The target is Carrier domain-containing protein: MHAGPGTPPDRAEVLTMLAAFGQRAAETVPEELGSLELTWLIAEFEQRYGIELDLDDERFGAVRTVDDATALLRAAVLADRAGARP

The starting binder is a nanobody, numbered sequentially rather than by an antibody scheme: EVQLVESGGGLVQAGGSLRLFCAASGFTLSDYIVAWLRQAPGKRREWVAMINPNGETKYADSVKDRFTISRDNAKNTVSLQMNSLKPEDTAIYFCAAQNIFLPPGSEEYEHWGQGTQVTVSS

Modelled complex:
Amino acid sequence: MHAGPGTPPDRAEVLTMLAAFGQRAAETVPEELGSLELTWLIAEFEQRYGIELDLDDERFGAVRTVDDATALLRAAVLADRAGARP
Amino acid sequence: EVQLVESGGGLVQAGGSLRLFCAASGFTLSDYIVAWLRQAPGKRREWVAMINPNGETKYADSVKDRFTISRDNAKNTVSLQMNSLKPEDTAIYFCAAQNIFLPPGSEEYEHWGQGTQVTVSS
């Protein structure tokens, strides 16, 4: 399922993107994220949604789980729709 | 000692080619996803290409059809062939490896190299 611009990704969509990184089934993606996985996920999100994330090292390091990543990406989409910086 | 070391960077003219190497010592890359990433001045680190243990590859759209990632498990290396280079390819290039069997937080879960500079002049 493809989410268009302005529709925040849900957890299932985030898992699908992460599964593509490792060529894993979505149900086998671990809840904890490595930094390479997070880097991949951000790049994939930016490409699909056309939104650039401005993450410094502190914000990057705070994203440790799939739930954290989902919250980050959802907030970025909602901020972009509101004309705020994500 | 466990290390992941990049080599092959340098200065090249636009339109030229360069081949980067990523060599592992102290561990075996065969169970790892290996990726090349790059960071240009003033920009966030971005992924470029990756190769999984089965040999399947993925590329960022910006480098597709110009860059080729490949692995040589006998030499315990991964390489990135970069053709048709453009000034916007200028960056520090990093290789990184993630084990497909270990959980995050394990000491052997992921390794990062220190990077090699690629500079493309016009």

All the structures and binding effects described here come from computation, and none has been measured in a lab.

## Round 1: N52S and K58F

With N52S and K58F, both in the binder's CDR2, computed binding goes down. In the starting design, K58 rests against W40 on a target helix, while N52 has no lasting contact. The variant cannot be placed reliably on the target. Disturbing the W40 contact is a plausible cause, but either edit could be responsible. The starting design remains the running best.

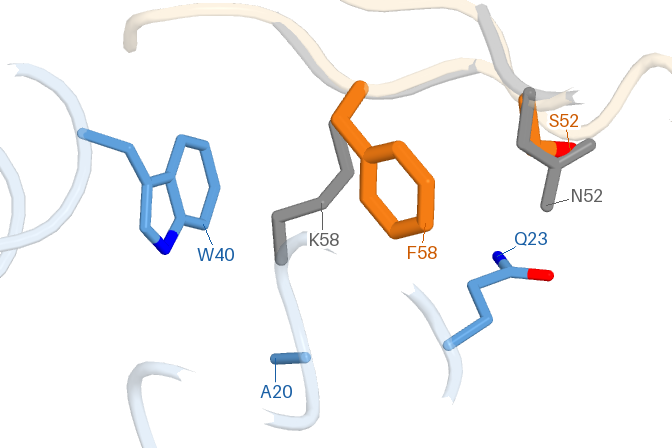
K58F and N52S laid onto the earlier pose, with old side chains in gray, new ones in orange, and target A20, Q23 and W40 in blue. Dashes in these pictures mark polar contacts in a single prediction; the discussion ignores those that don't recur across predictions.

## Round 2: I33F and Y109D

I33F in CDR1 and Y109D in CDR3 are predicted to be tolerated, without improving on the running best. Where I33 touches only target F21, the larger phenylalanine also reaches L36 and W40. D109, however, gives up the tyrosine's packing against target G34 and its hydrogen bond to E37. These and other shifts may cancel out, and neither edit is kept.

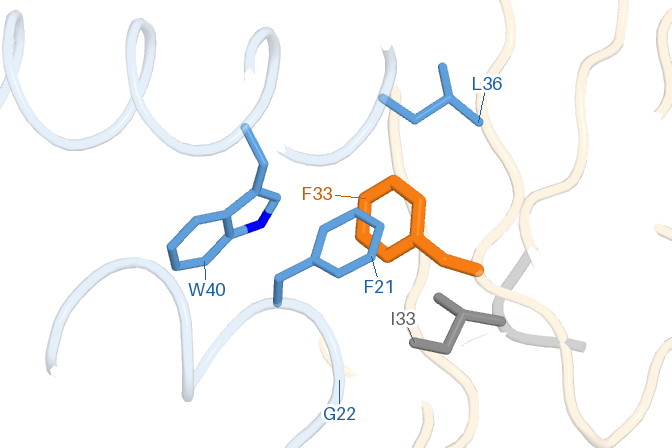
I33F beside target F21, G22, L36 and W40.

## Round 3: E56K and K58I

The CDR2 pair E56K and K58I is predicted to be damaging and is dropped. Binder E56 has no steady partner to lose, but K58 lies against target W40. No dependable pose emerges for the variant. Both replacements of K58 now accompany a decline, hinting that lysine's long, flexible chain suits this spot, though neither is tested alone.

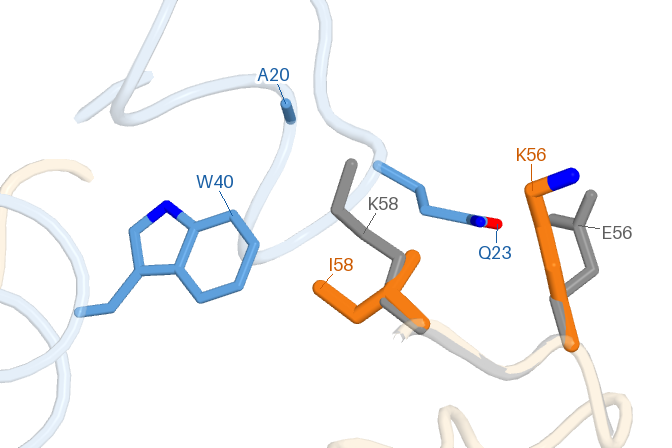
K58I and E56K laid onto the earlier pose, near target A20, Q23 and W40.

## Round 4: A35Y and E56M

Combining A35Y in CDR1 with E56M in CDR2 sends computed binding down, so the running best stands. The binder's small A35 sits against target L36, while E56 has no regular contact. A tyrosine might bring a hydroxyl into an unsuitably greasy spot, but the variant's position is too uncertain to confirm that.

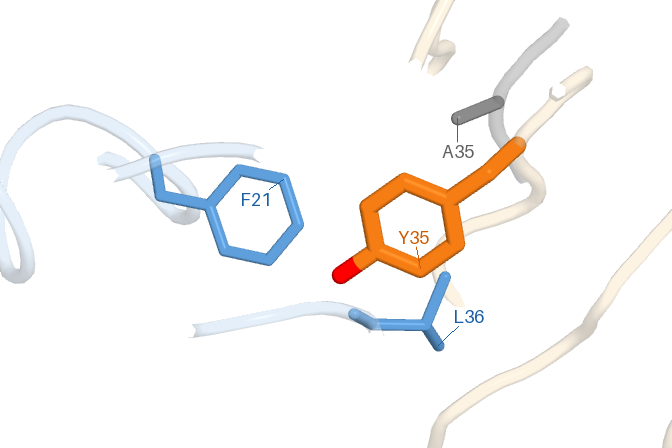
A35Y with target F21 and L36.

## Round 5: E56Q and E110I

E56Q in CDR2 and E110I in CDR3 leave computed binding about level. Neither glutamate holds a steady contact beforehand. Afterward, Q56 leans on target W40, I110 stays unengaged, and binder N52 gains a hydrogen bond to the backbone of target F21. The added contacts bring no clear predicted benefit, and the edits are set aside.

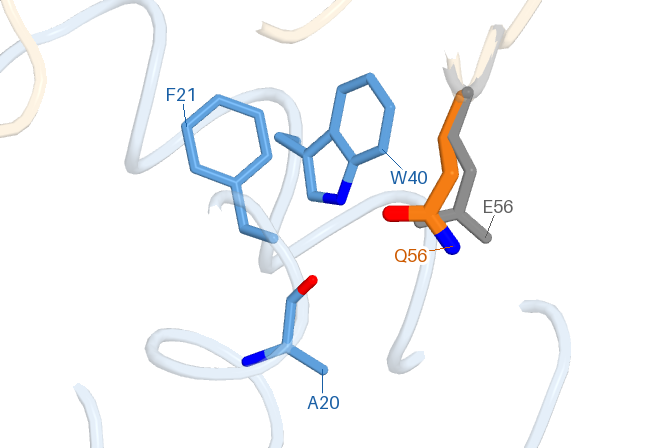
E56Q near target A20, F21 and W40, with the old binder laid onto the new pose.

## Round 6: F101G and G105S

Two CDR3 edits, F101G and G105S, are predicted to be tolerated but are not carried forward. Neither position engages the target consistently before or after, which may explain why losing a whole aromatic ring matters so little. Binder R44 picks up a hydrogen bond to the backbone of target L55, with no evident payoff.

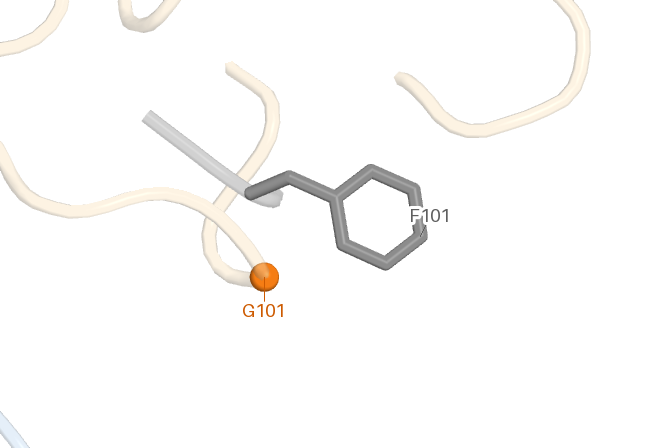
F101G, with no target residue close enough to draw.

## Round 7: I33V and I100V

With I33V in CDR1 and I100V in CDR3, computed binding goes up, and this variant becomes the running best. Each edit trims away one carbon. V33 keeps the contact with target F21. I100 has no steady partner, whereas V100 settles against target F21 and G22 and uses its backbone to hydrogen-bond to R24. Binder N52 also gains a bond to the backbone of target A20. The shorter side chains may let this target loop nestle closer, although their contributions cannot be separated.

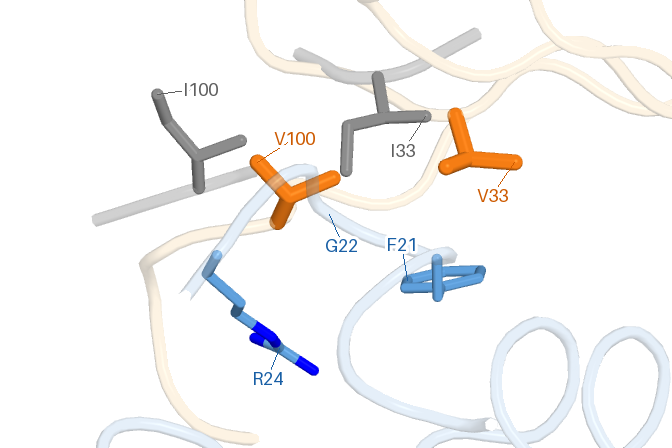
I100V and I33V with target F21, G22 and R24.

## Round 8: V33Y and Y109F

V33Y together with Y109F is predicted to be severely damaging, and both are discarded. In the running best, V33 meets target F21, and Y109 lies against target G34 and hydrogen-bonds to its backbone. The variant has no trustworthy pose. Adding a polar ring at 33 or removing the hydroxyl at 109 could each contribute.

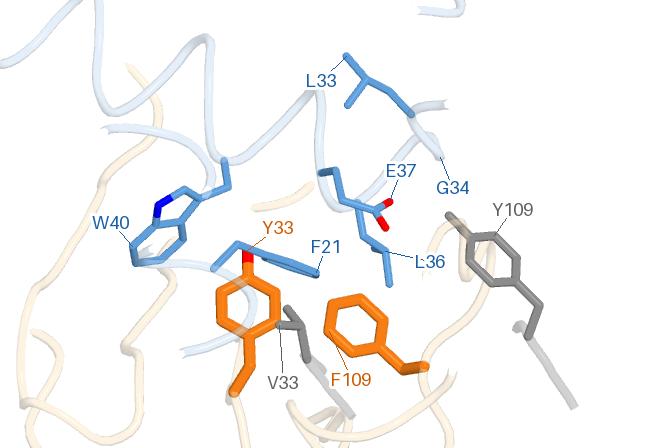
V33Y and Y109F among target F21, L33, G34, L36, E37 and W40.

## Round 9: A35F and P104N

After A35F in CDR1 and P104N in CDR3, computed binding is essentially unchanged, and the running best stays. F35 keeps alanine's contact with target L36 and adds F21, so a ring can fit here. N104 trades proline's packing against target E32 for a hydrogen bond to the backbone of target L33. Binder A96 and W112 gain contact with L36, but V100 loses its hold on F21 and R24, perhaps offsetting the gains.

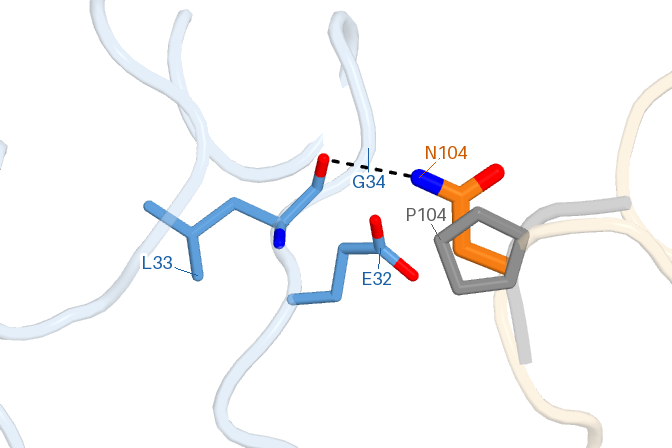
P104N next to target E32, L33 and G34.

## Round 10: V33Y and M50I

Pairing V33Y with the CDR2 edit M50I brings computed binding down, and neither is kept. Y33 still touches target F21, while position 50 shifts from target T39 and W40 to F21 and W40. Nearby, binder N52 loses its bond to the target's A20 backbone and its contact with W40, and binder Q98 leaves F21. The new side chains may be unsettling their neighbors.

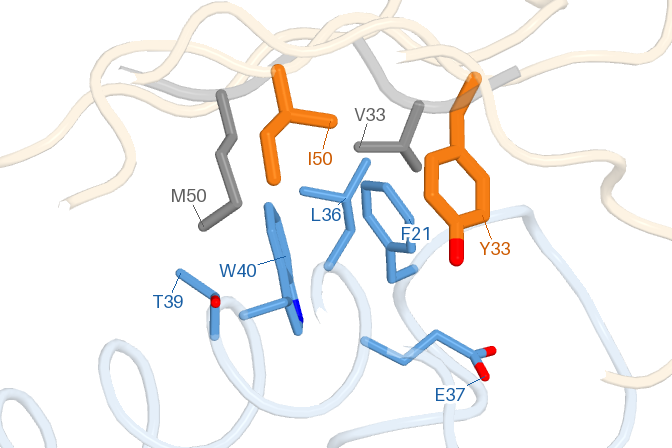
M50I and V33Y with target F21, L36, E37, T39 and W40.

## Round 11: V33L and E56Y

When V33L joins E56Y, computed binding goes down sharply, leaving the running best in place. In that design V33 contacts target F21, and E56 now lies against target W40. Both replacements are larger and might fit poorly beside these rings, but with no reliable pose for the variant, the contacts cannot establish the cause.

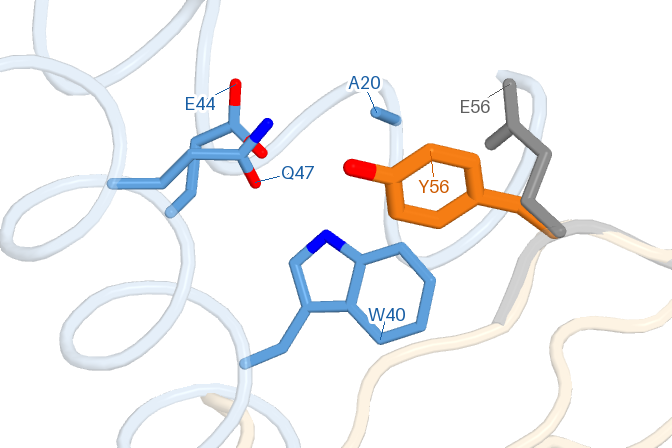
E56Y laid onto the earlier pose, with target A20, W40, E44 and Q47.

## Round 12: P53S and E110T

P53S in CDR2 and E110T in CDR3 are predicted to be tolerated. P53 only grazes target F21 and Q23, whereas serine makes a hydrogen bond to Q23. E110 brushes target S35, and T110 finds no lasting partner. The new bond may do little more than replace one to water. The running best does not change.

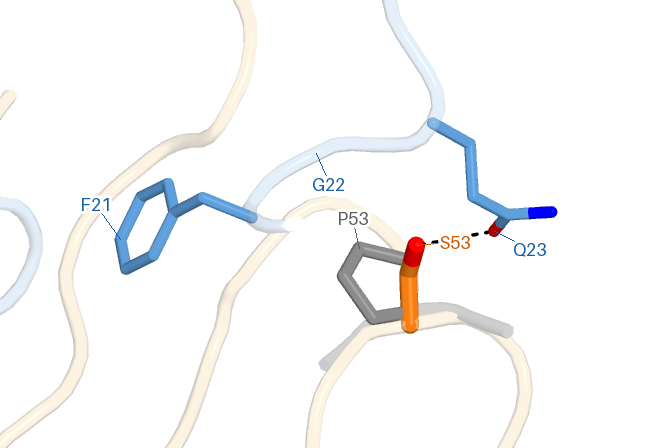
P53S beside target F21, G22 and Q23.

## Round 13: N52T and Y109A

With N52T and Y109A, computed binding holds roughly steady, and the edits are not retained. T52 hydrogen-bonds to target Q23 in place of asparagine's contacts with the A20 backbone and W40. A109 lets go of target G34, while binder Q98 gains a bond to the backbone of target E37. As in round 2, the tyrosine at 109 looks dispensable despite its contacts.

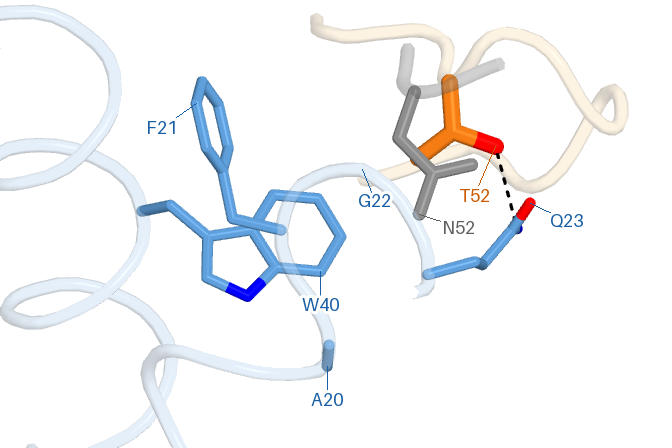
N52T with target A20, F21, G22, Q23 and W40.

## Round 14: N54D and E56S

The CDR2 edits N54D and E56S are predicted to be advantageous, and both enter the running best. D54 rests against target Q23 just as asparagine does, while the shorter S56 leaves target W40 and only skims Q23. Binder W47 now meets W40, M50 swaps target T39 for F21, and N52 trades W40 for a bond to the target's G22 backbone. The benefit may come from this wider resettling, even though binder Q98 loses a bond to the backbone of target L36.

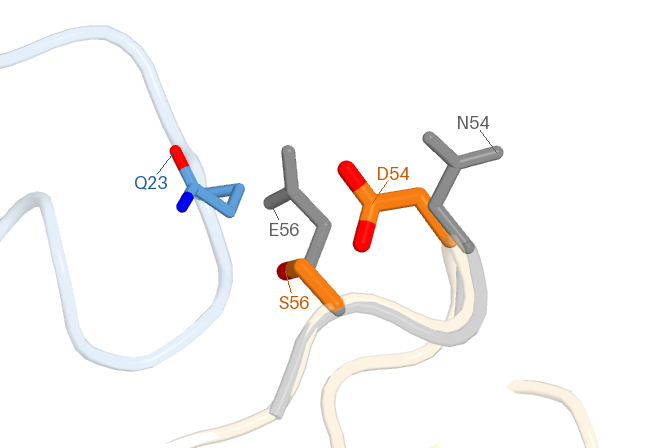
E56S and N54D near target Q23, with the old binder laid onto the new pose.

## Round 15: D54N and P103G

Under D54N and the CDR3 edit P103G, computed binding goes down, so D54 and P103 stay. N54 keeps the packing against target Q23 and even adds a hydrogen bond, while position 103 has no steady contact either way. However, binder Q98 loses its bond to the backbone of target E37, V100 leaves target F21, and P104 leaves target P30. Replacing rigid proline with glycine may loosen CDR3, though losing aspartate's charge could also matter.

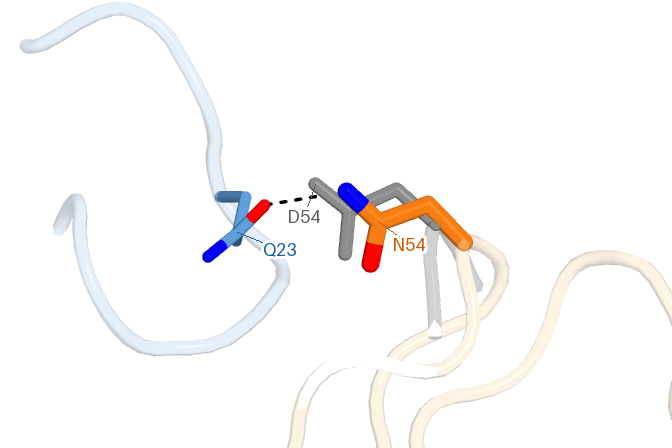
D54N beside target Q23.

## Round 16: S56G and V100L

S56G and V100L are predicted to be damaging and are left behind. Glycine loses serine's light touch on target Q23, while leucine meets target F21 and R24 as valine does. Two hydrogen bonds to the target backbone disappear, from binder N52 to G22 and from binder E110 to L36. A floppier CDR2 or extra bulk at 100 might pull them out of line.

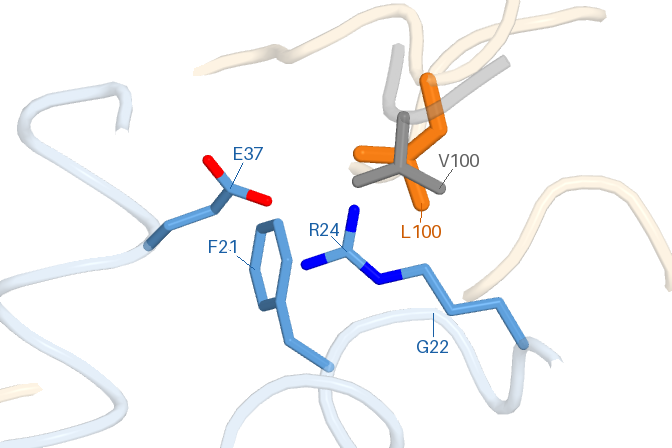
V100L with target F21, G22, R24 and E37.

## Round 17: E108Q and Y109S

E108Q and Y109S, neighbors in CDR3, send computed binding up and give a new running best. Position 108 has no steady contact before or after, and S109 surrenders tyrosine's packing against target G34 and its bond to E37. Meanwhile, binder P104 moves off target P30 and onto L33 and G34. Removing the ring may let the loop seat better, or shedding a negative charge may help near an acidic stretch of the target. The edited residues' own contacts do not explain the gain.

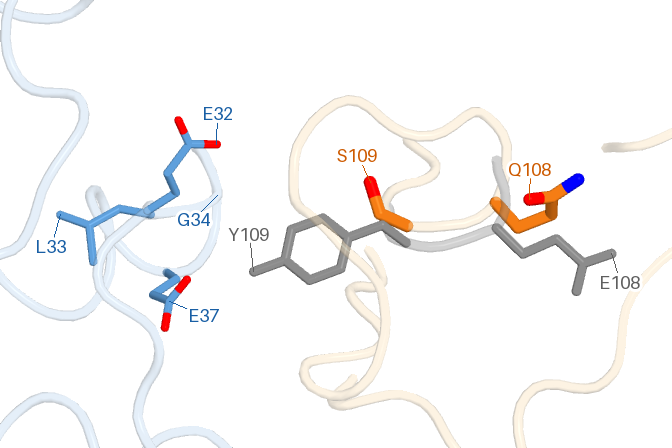
Y109S and E108Q near target E32, L33, G34 and E37.

## What this target wants

The overall best comes from round 17. It carries I33V, N54D, E56S, I100V, E108Q and Y109S, has a confidently modelled interface, and is far ahead of the start in computed binding.

Its sequence is: EVQLVESGGGLVQAGGSLRLFCAASGFTLSDYVVAWLRQAPGKRREWVAMINPDGSTKYADSVKDRFTISRDNAKNTVSLQMNSLKPEDTAIYFCAAQNVFLPPGSEQSEHWGQGTQVTVSS

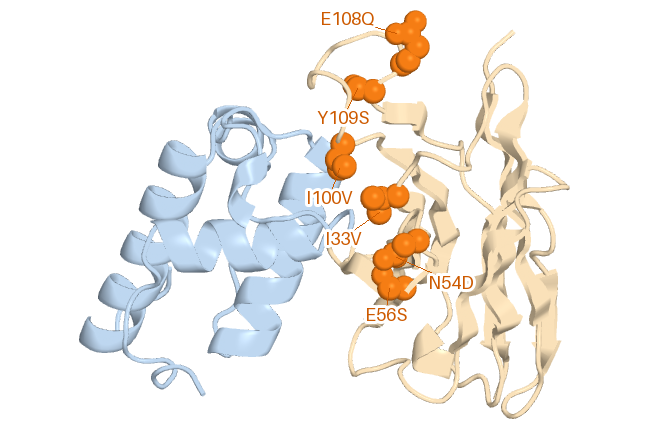
The final complex, with the target in pale blue, the binder in pale orange, and side chains that differ from the start as orange spheres.

The predictions favor a largely hydrophobic surface around target F21, L36 and W40. Binder V33, M50, Q98 and V100 surround F21; A35, A96, Q98 and W112 meet L36; and W47, M50 and K58 cover W40. Compact valines at 33 and 100 are the best pairing tried.

Polar groups secure the edges. Binder N52 hydrogen-bonds to the target backbone at A20 and G22, Q98 bonds to target E37, and E110 to target S35 and L36. The binder's positive R44 and K58 form salt bridges with target E46 and E44, respectively. The predictions also favor aspartate at 54 with serine at 56 near target Q23, and glutamine at 108 with serine at 109, leaving binder P104 to lie along the target's E32 to G34 loop.

They argue against replacing K58 with a hydrophobic residue, putting tyrosine or leucine at 33 or leucine at 100, and introducing glycine at 56 or 103. Lysine, methionine and tyrosine at 56 also accompany declines, as do tyrosine at 35 and phenylalanine at 109. Since every edit comes with a partner, each of these preferences is an inference from pairs.